# A nanobody against a fungal P-loop hydrolase

The target is a P-loop containing nucleoside triphosphate hydrolase protein from the fungal group Agaricomycetidae, and the sequence used here may be just one domain of it. The site spans several beta strands and the loops around them, mixing hydrophobic, polar and charged side chains.

Target sequence: MTLNLNHAANIYLAVTLPPASSYLQQPASLGLLHPAAAHVGQVGAMPDVQLVSVPKEEWEISEAKREEILAAFRAVGRVDVQAPKQRAKRGGDEL

The binder is a 125-residue nanobody with three recognition loops, CDR1, CDR2 and CDR3. Residues are numbered sequentially along each chain, not by an antibody scheme.

Starting design: EVQLVESGGGLVQPGGSLRLSCAASGFTFSDSYMSWVRQAPGKGLEWIGRITPEDWTYYNPSLKSLVTISRDNSKNTLYLQMNSLRAEDTATYYCAKITLDVEAGDDDEGMADYWGQGTTVTVSS

Predicted complex (target, then binder):
Amino acid sequence: MTLNLNHAANIYLAVTLPPASSYLQQPASLGLLHPAAAHVGQVGAMPDVQLVSVPKEEWEISEAKREEILAAFRAVGRVDVQAPKQRAKRGGDEL
Amino acid sequence: EVQLVESGGGLVQPGGSLRLSCAASGFTFSDSYMSWVRQAPGKGLEWIGRITPEDWTYYNPSLKSLVTISRDNSKNTLYLQMNSLRAEDTATYYCAKITLDVEAGDDDEGMADYWGQGTTVTVSS
Repeated sequence: MTLNLNHAANIYLAVTLPPASSYLQQPASLGLLHPAAAHVGQVGAMPDVQLVSVPKEEWEISEAKREEILAAFRAVGRVDVQAPKQRAKRGGDEL
Repeated sequence: EVQLVESGGGLVQPGGSLRLSCAASGFTFSDSYMSWVRQAPGKGLEWIGRITPEDWTYYNPSLKSLVTISRDNSKNTLYLQMNSLRAEDTATYYCAKITLDVEAGDDDEGMADYWGQGTTVTVSS
């Protein structure tokens, strides 16, 4: 299922949960780990990989704010930031 | 360029064991989500399992007792250990690199950006 993302307004964090994580049973609870964050949904068919949104205005306040948000999620899993980059969707030049 | 080369397939008797290898190059292997998928003759793709950069593994529940996924980052190699093989495990086995690109909207067996040409396992007496 394709998630509806708005990169103009949000930064997205992909949170990979360990196999024993209680969040595998209630992944929407990830949205409660930080006031700036909201649970978006499962990435593809991978229930261990959950997407969380953070408004850009919160993310861009300071480095300290970004670290605070990241720390909240890194406490429960691996975090990969899905912020937009210069994406060359033609030509496939990105690894 | 990303390259994935599977090996270790062949003929094995029912009840036997086999370890498949997947040699990876062209990307940072230790930071990658990797998967094994198989396709039996005349069938669709069946997801076997996945391994994360943290070495956390997740398996198709119907296969969990038969398979173990591991990797060796020093050799850029992904492994699939299969035990107690049955005739129904006859398939071409593919390793796959998964990129967490949520804009692509894929499910797990369709989320692979790259996979190899596969290695064929035949379970027959």

All structures and binding effects described here are computed, not measured. Each variant is built on the best design so far, the incumbent, and compared with it.

## The three CDR loops

The first variant pairs Y33I in CDR1 with M111Y in CDR3 and is predicted to leave binding about the same. One loop loses an aromatic ring and the other gains one. Neither the start nor the variant can be placed reliably on the target, so there are no contacts to compare, and the start remains the incumbent.

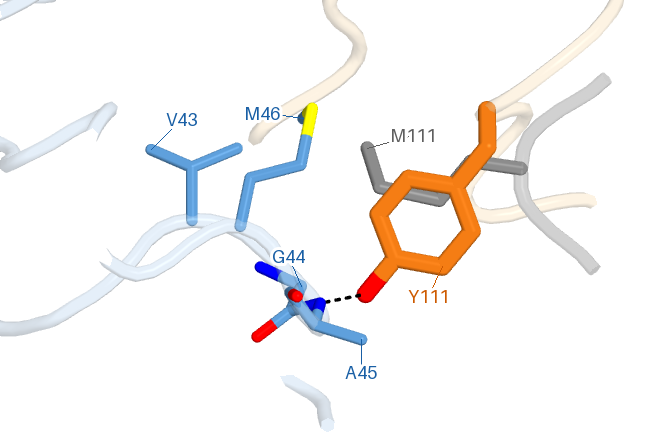
M111Y beside target Val43 to Met46, with the old side chain gray, the new one orange and target residues blue. Only one of the repeated predictions is pictured each time, with dashes for its possible hydrogen bonds; the text counts only contacts that most of the models share.

M111F alone also makes little difference to predicted binding. A rigid ring replaces the flexible methionine, but the nanobody's position stays uncertain, and the substitution is dropped.

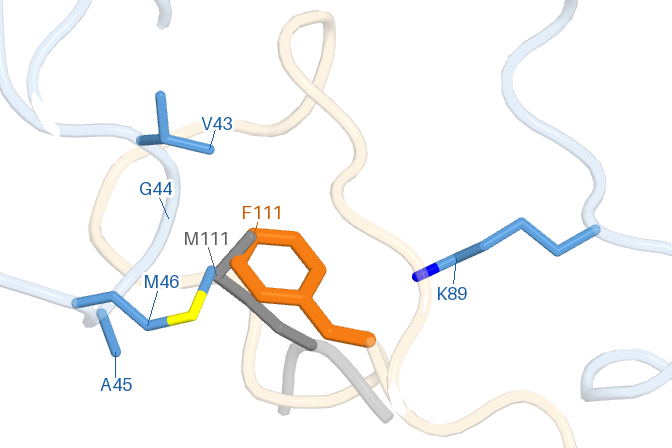
M111F with target Val43 to Met46 and Lys89.

With D106Y in CDR3, predicted binding again holds level. Trading a negative charge for an aromatic side chain here yields no dependable pose, so the aspartate stays.

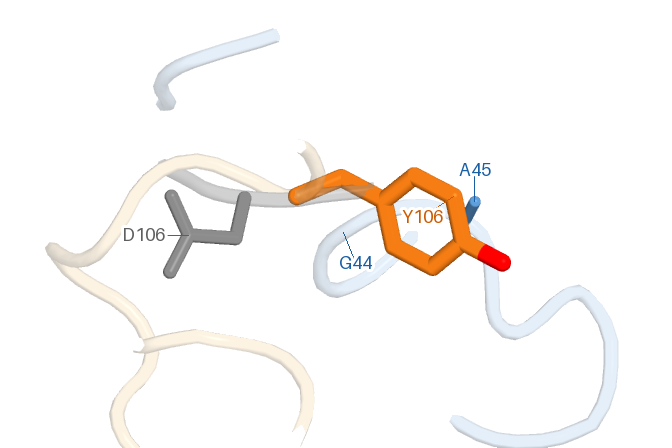
D106Y with target Gly44 and Ala45.

G26M in CDR1 is predicted to have no real effect on binding and is set aside. It adds a hydrophobic side chain where glycine has none, without settling how the proteins meet.

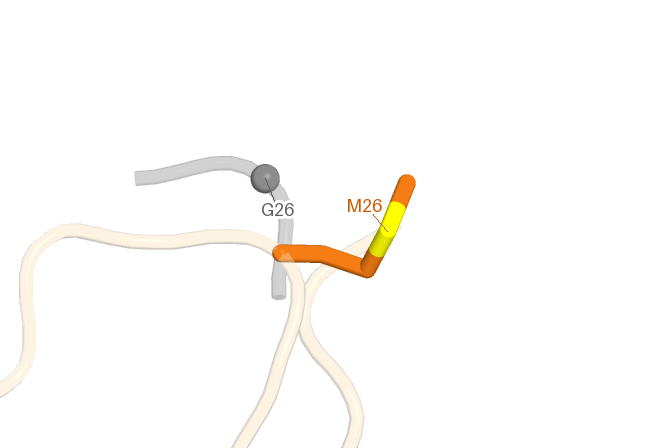
G26M, with no target residue near enough to draw.

Together, Y33T in CDR1, W56I in CDR2 and D107V in CDR3 are predicted to impair binding. Two aromatics and an acid give way to beta-branched residues. Losing ring surface may matter, but there is no trustworthy pose to show it, and the start is retained.

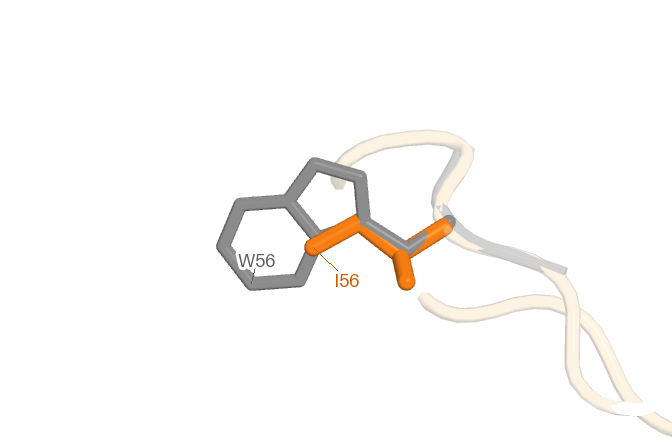
W56I, with the old binder laid onto the new pose and no target residue in drawing range.

E109Y in CDR3 is predicted to improve binding and gives a new incumbent. The nanobody now has a pose that can be interpreted, yet its Tyr109 makes no consistent contact with the target. The effect may be indirect: removing a charge from a very acidic loop could change the shapes that loop prefers.

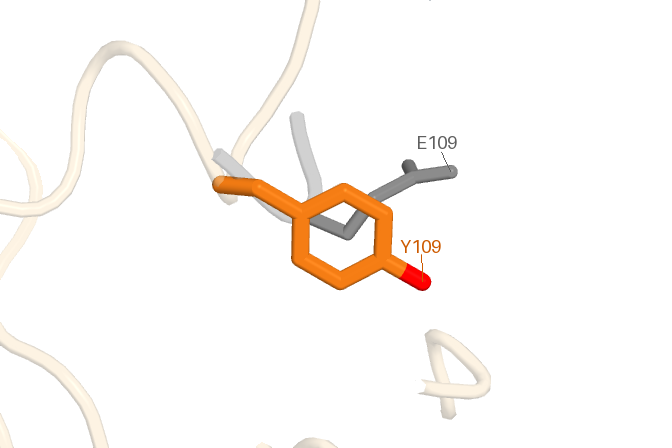
E109Y, with the old binder laid onto the new pose and no target residue close enough to show.

## CDR2 and the target's prolines

Y58L in CDR2 is predicted to improve binding and is carried forward. The binder's Tyr58 hydrogen-bonds to the backbone of target Leu17 and rests against Pro19 and Asp48. With leucine, the pose shifts and the side chain meets target Met46 and Pro47 instead. A compact aliphatic group plausibly suits this nonpolar patch well enough to outweigh the lost hydrogen bond.

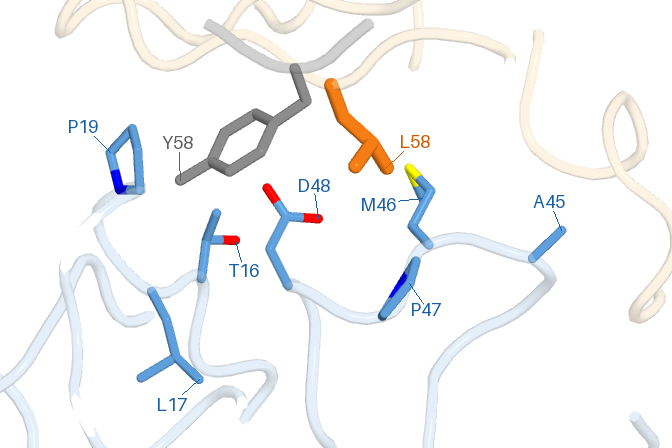
Y58L with target Leu17, Pro19, Met46, Pro47 and Asp48.

Nearby, W56V is predicted to impair binding severely. In the incumbent, Trp56 lies across target Thr16, Leu17, Pro18 and Pro19; with valine, the nanobody no longer docks convincingly. Prolines stack well against aromatic rings, and valine is probably too small to cover this stretch. The tryptophan stays.

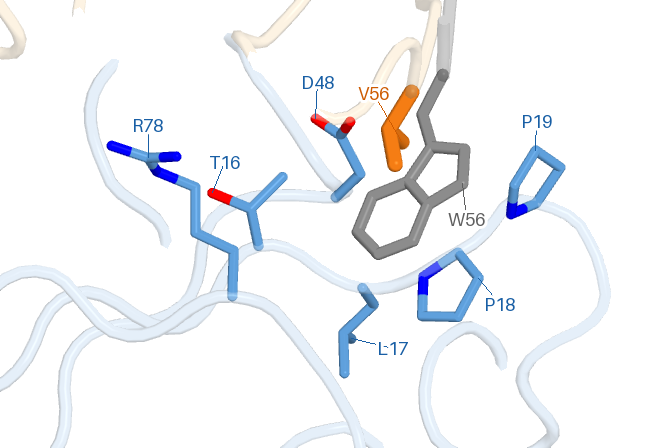
W56V with target Thr16 to Pro19, Asp48 and Arg78.

Combining P53W and W56Y in CDR2 is predicted to impair binding greatly, and neither is kept. The binder's Trp53 retains proline's contact with target Arg78 and adds Thr16, while its Tyr56 holds target Pro18 and Pro19 but lets go of Thr16 and Leu17. The pose shifts, and the salt bridge from binder Glu54 to target Arg78 disappears. Added bulk at one position and reduced coverage at the other could both contribute.

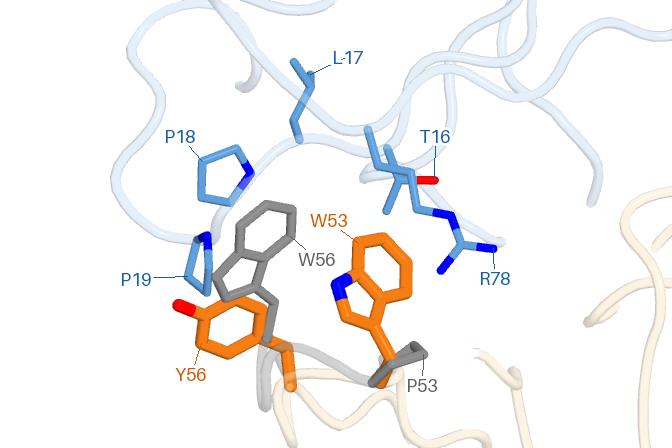
W56Y and P53W with target Thr16 to Pro19 and Arg78.

## The strands around target Thr16 and Arg78

A variant carrying Y33E, T52S and D106P, one in each CDR, is predicted to impair binding sharply and is discarded. The incumbent's Tyr33 hydrogen-bonds to target Thr16, Arg78 and Asp80, and leans on Thr16 and Arg78. Its Thr52 only grazes target Thr16, and its Asp106 sits against target Met1. The variant has no reliable pose. Putting a glutamate in place of a ring near the target's acidic Asp80 is one possible cause, and constraining CDR3 with proline is another.

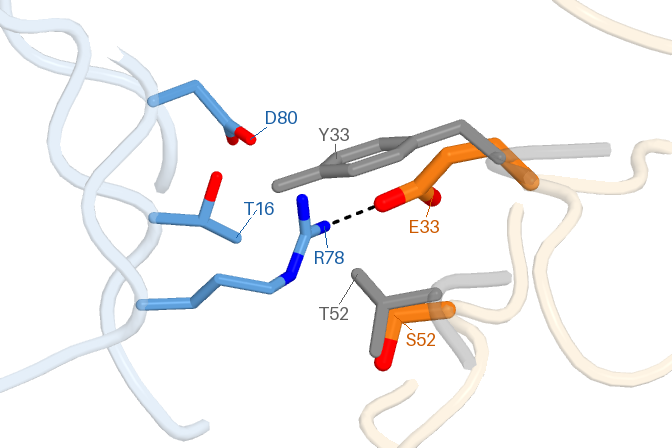
Y33E and T52S with target Thr16, Arg78 and Asp80.

P53Q, E54Q and W56V, all in CDR2, are likewise predicted to impair binding heavily. The incumbent's Pro53 and Glu54 both press against target Arg78, and a neutral glutamine cannot reproduce glutamate's salt bridge. The pose becomes uncertain and the variant is dropped. Since W56V alone has that effect, it says little about either glutamine.

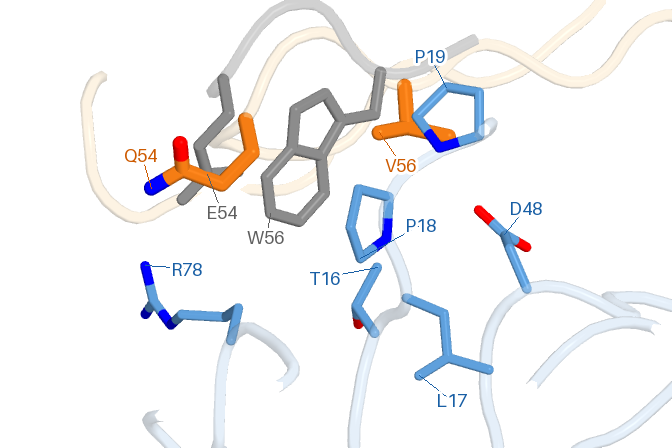
W56V and E54Q with target Thr16 to Pro19, Asp48 and Arg78.

Y33F with D106Y leaves predicted binding essentially unchanged, so the incumbent stands. The binder's Phe33 still lies against target Thr16 and Arg78 but lacks tyrosine's hydrogen bonds, and its Tyr106 loses aspartate's contact with target Met1. This suggests that the ring at position 33 matters more than the hydroxyl, although the two substitutions could offset each other.

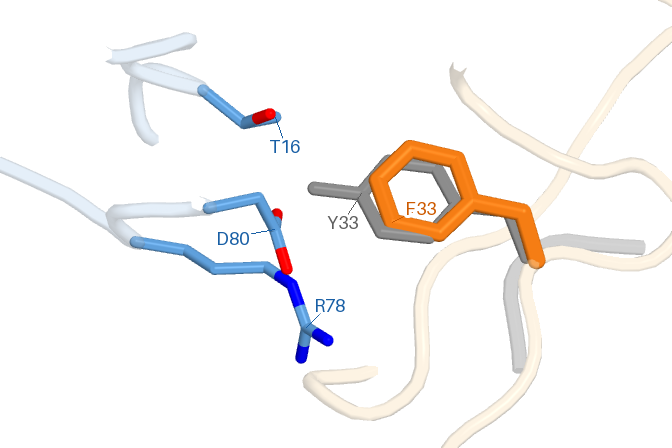
Y33F with target Thr16, Arg78 and Asp80.

## The CDR3 face and CDR2 beside it

D108Y and A112V, both in CDR3, are predicted to improve binding and join the incumbent. Binder position 108 touches target Ala45 before and after, while position 112 has no lasting contact in either form. New hydrogen bonds appear elsewhere, from the backbone of binder Val102 to target Gln82 and from binder Asp106 to the backbone of target Met1. Tyrosine may be a better neighbor for alanine than a charged group is, or the pair may help seat the loop; neither substitution can be credited alone.

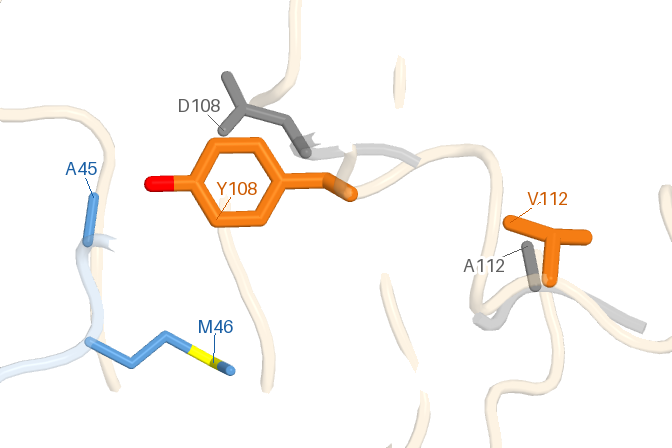
D108Y and A112V with target Ala45 and Met46, the old binder laid onto the new pose.

Adding D55S in CDR2 with A104Y and G105A in CDR3 is predicted to improve binding, and all three are retained. Binder position 55 has no stable target contact either way, and Tyr104 just brushes target Arg87, which alanine does not. Where the binder's Gly105 skims target Met1 and Gly44, Ala105 settles against Val43. Binder Leu100 also gains contact with target Ala14 and Val49, as does binder Tyr33 with target Asp80. A snugger hydrophobic fit is a reasonable explanation, though each substitution's share is unknown.

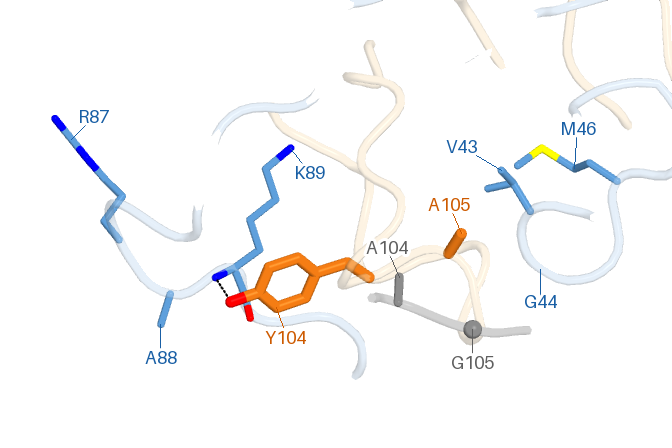
G105A and A104Y with target Val43, Gly44, Met46 and Arg87, the old binder laid onto the new pose.

L100S in CDR3 is predicted to impair binding. The incumbent's Leu100 nestles among target Ala14, Met46, Val49 and Asp80. Serine keeps only the Asp80 contact and the backbone hydrogen bond to target Gln82, and seems too small and polar for this hydrophobic patch. Along the loop, binder Val102 and Glu103 pick up target Leu3 and Leu5, while binder Ala105 and Tyr108 lose target Val43 and Ala45. The leucine is kept.

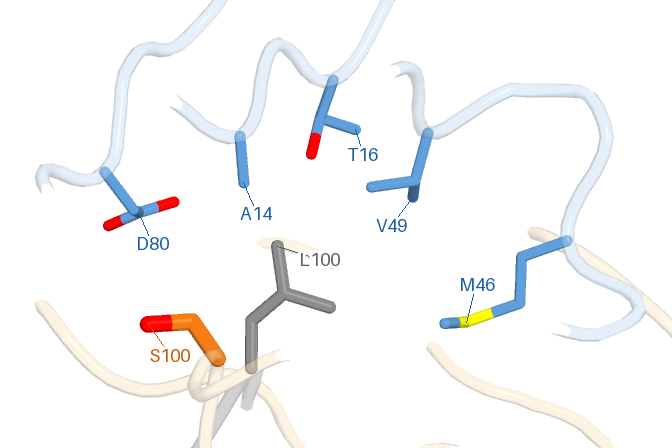
L100S with target Ala14, Thr16, Met46, Val49 and Asp80.

On its own, the CDR2 substitution W56Y is predicted to impair binding and is rejected. Tyrosine still covers target Thr16 through Pro19, but misses Gly77 and Arg78, which tryptophan also reaches in this incumbent. Closer contact between binder Thr52 and target Thr16 does not appear to compensate. Read alongside the valine variant, this suggests that the position needs breadth as well as aromatic character.

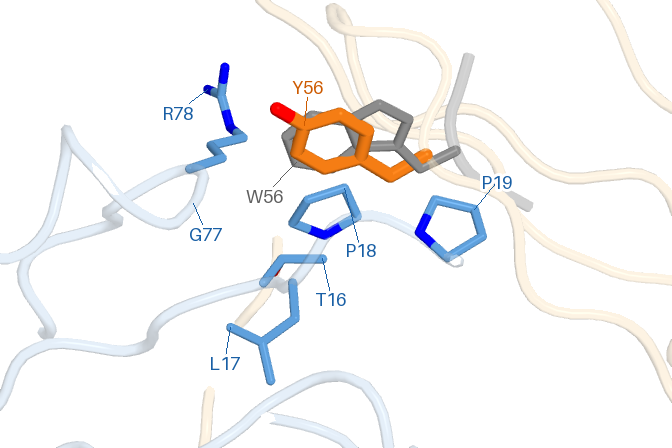
W56Y with target Thr16 to Pro19, Gly77 and Arg78.

Back in CDR3, A105H is predicted to impair binding, so alanine remains. Histidine gives up the contact with target Val43 and only grazes Met1 and Gly44, much as glycine does. Binder Leu100 also loses target Ala14 and Met46, and binder Tyr33 no longer rests on target Asp80. The larger, more polar ring probably cannot fit where a methyl group does.

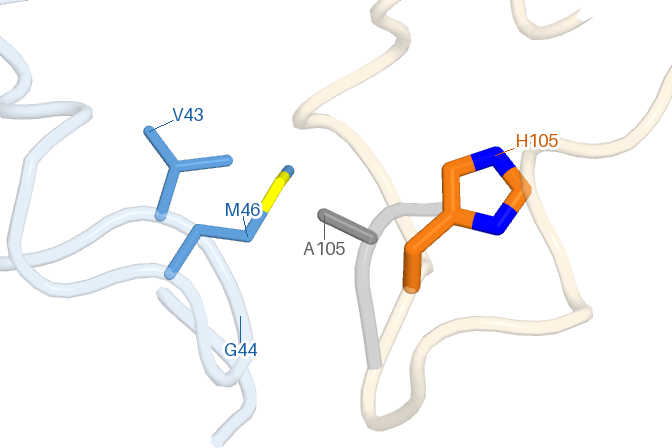
A105H with target Val43, Gly44 and Met46.

## The whole interface

The best design carries D55S, Y58L, A104Y, G105A, D108Y, E109Y and A112V. It is predicted to bind far better than the start, and its interface is modelled with confidence.

Final design: EVQLVESGGGLVQPGGSLRLSCAASGFTFSDSYMSWVRQAPGKGLEWIGRITPESWTLYNPSLKSLVTISRDNSKNTLYLQMNSLRAEDTATYYCAKITLDVEYADDYYGMVDYWGQGTTVTVSS

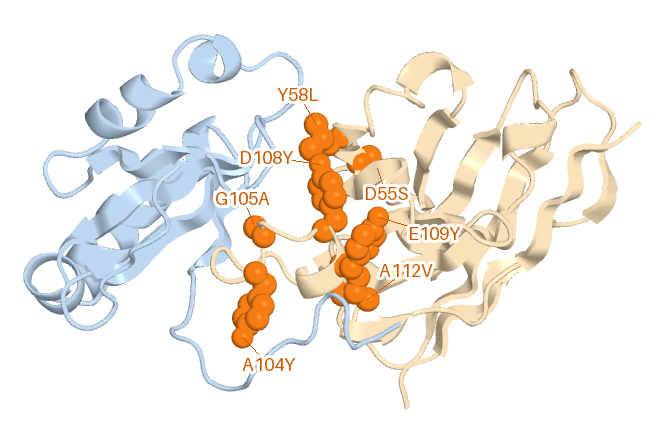
The final complex, with the target pale blue, the binder pale orange and side chains that differ from the start as orange spheres.

In CDR2, the predictions favor a broad aromatic at position 56, where tryptophan spans the target's Thr16 to Pro19 stretch and reaches Arg78. At 58 they prefer leucine to tyrosine, facing target Met46 and Pro47. Target Arg78 is surrounded by the binder's Tyr33, Pro53, Glu54 and the backbone of Asp31, which argues for keeping a ring at 33 and an acid at 54, though no variant isolates either. Binder Arg50 forms an untested salt bridge with target Asp48.

In CDR3, they favor hydrophobic side chains sized to their places: leucine at 100 for target Ala14, Met46 and Val49, and alanine at 105 for target Val43. The binder's Val102, Tyr108 and Met111 extend this largely nonpolar face. Hydrogen bonds run from the backbone at 100 and 102 to target Gln82, and from binder Glu103 to target His7. Designs with uncharged residues at 108 and 109 fare better, perhaps partly through loop shape.

The changes to avoid, by these predictions, are shrinking Trp56, placing a small polar residue at 100 and putting a bulky one at 105. Combinations that disturb the binder residues around target Arg78 also deserve caution.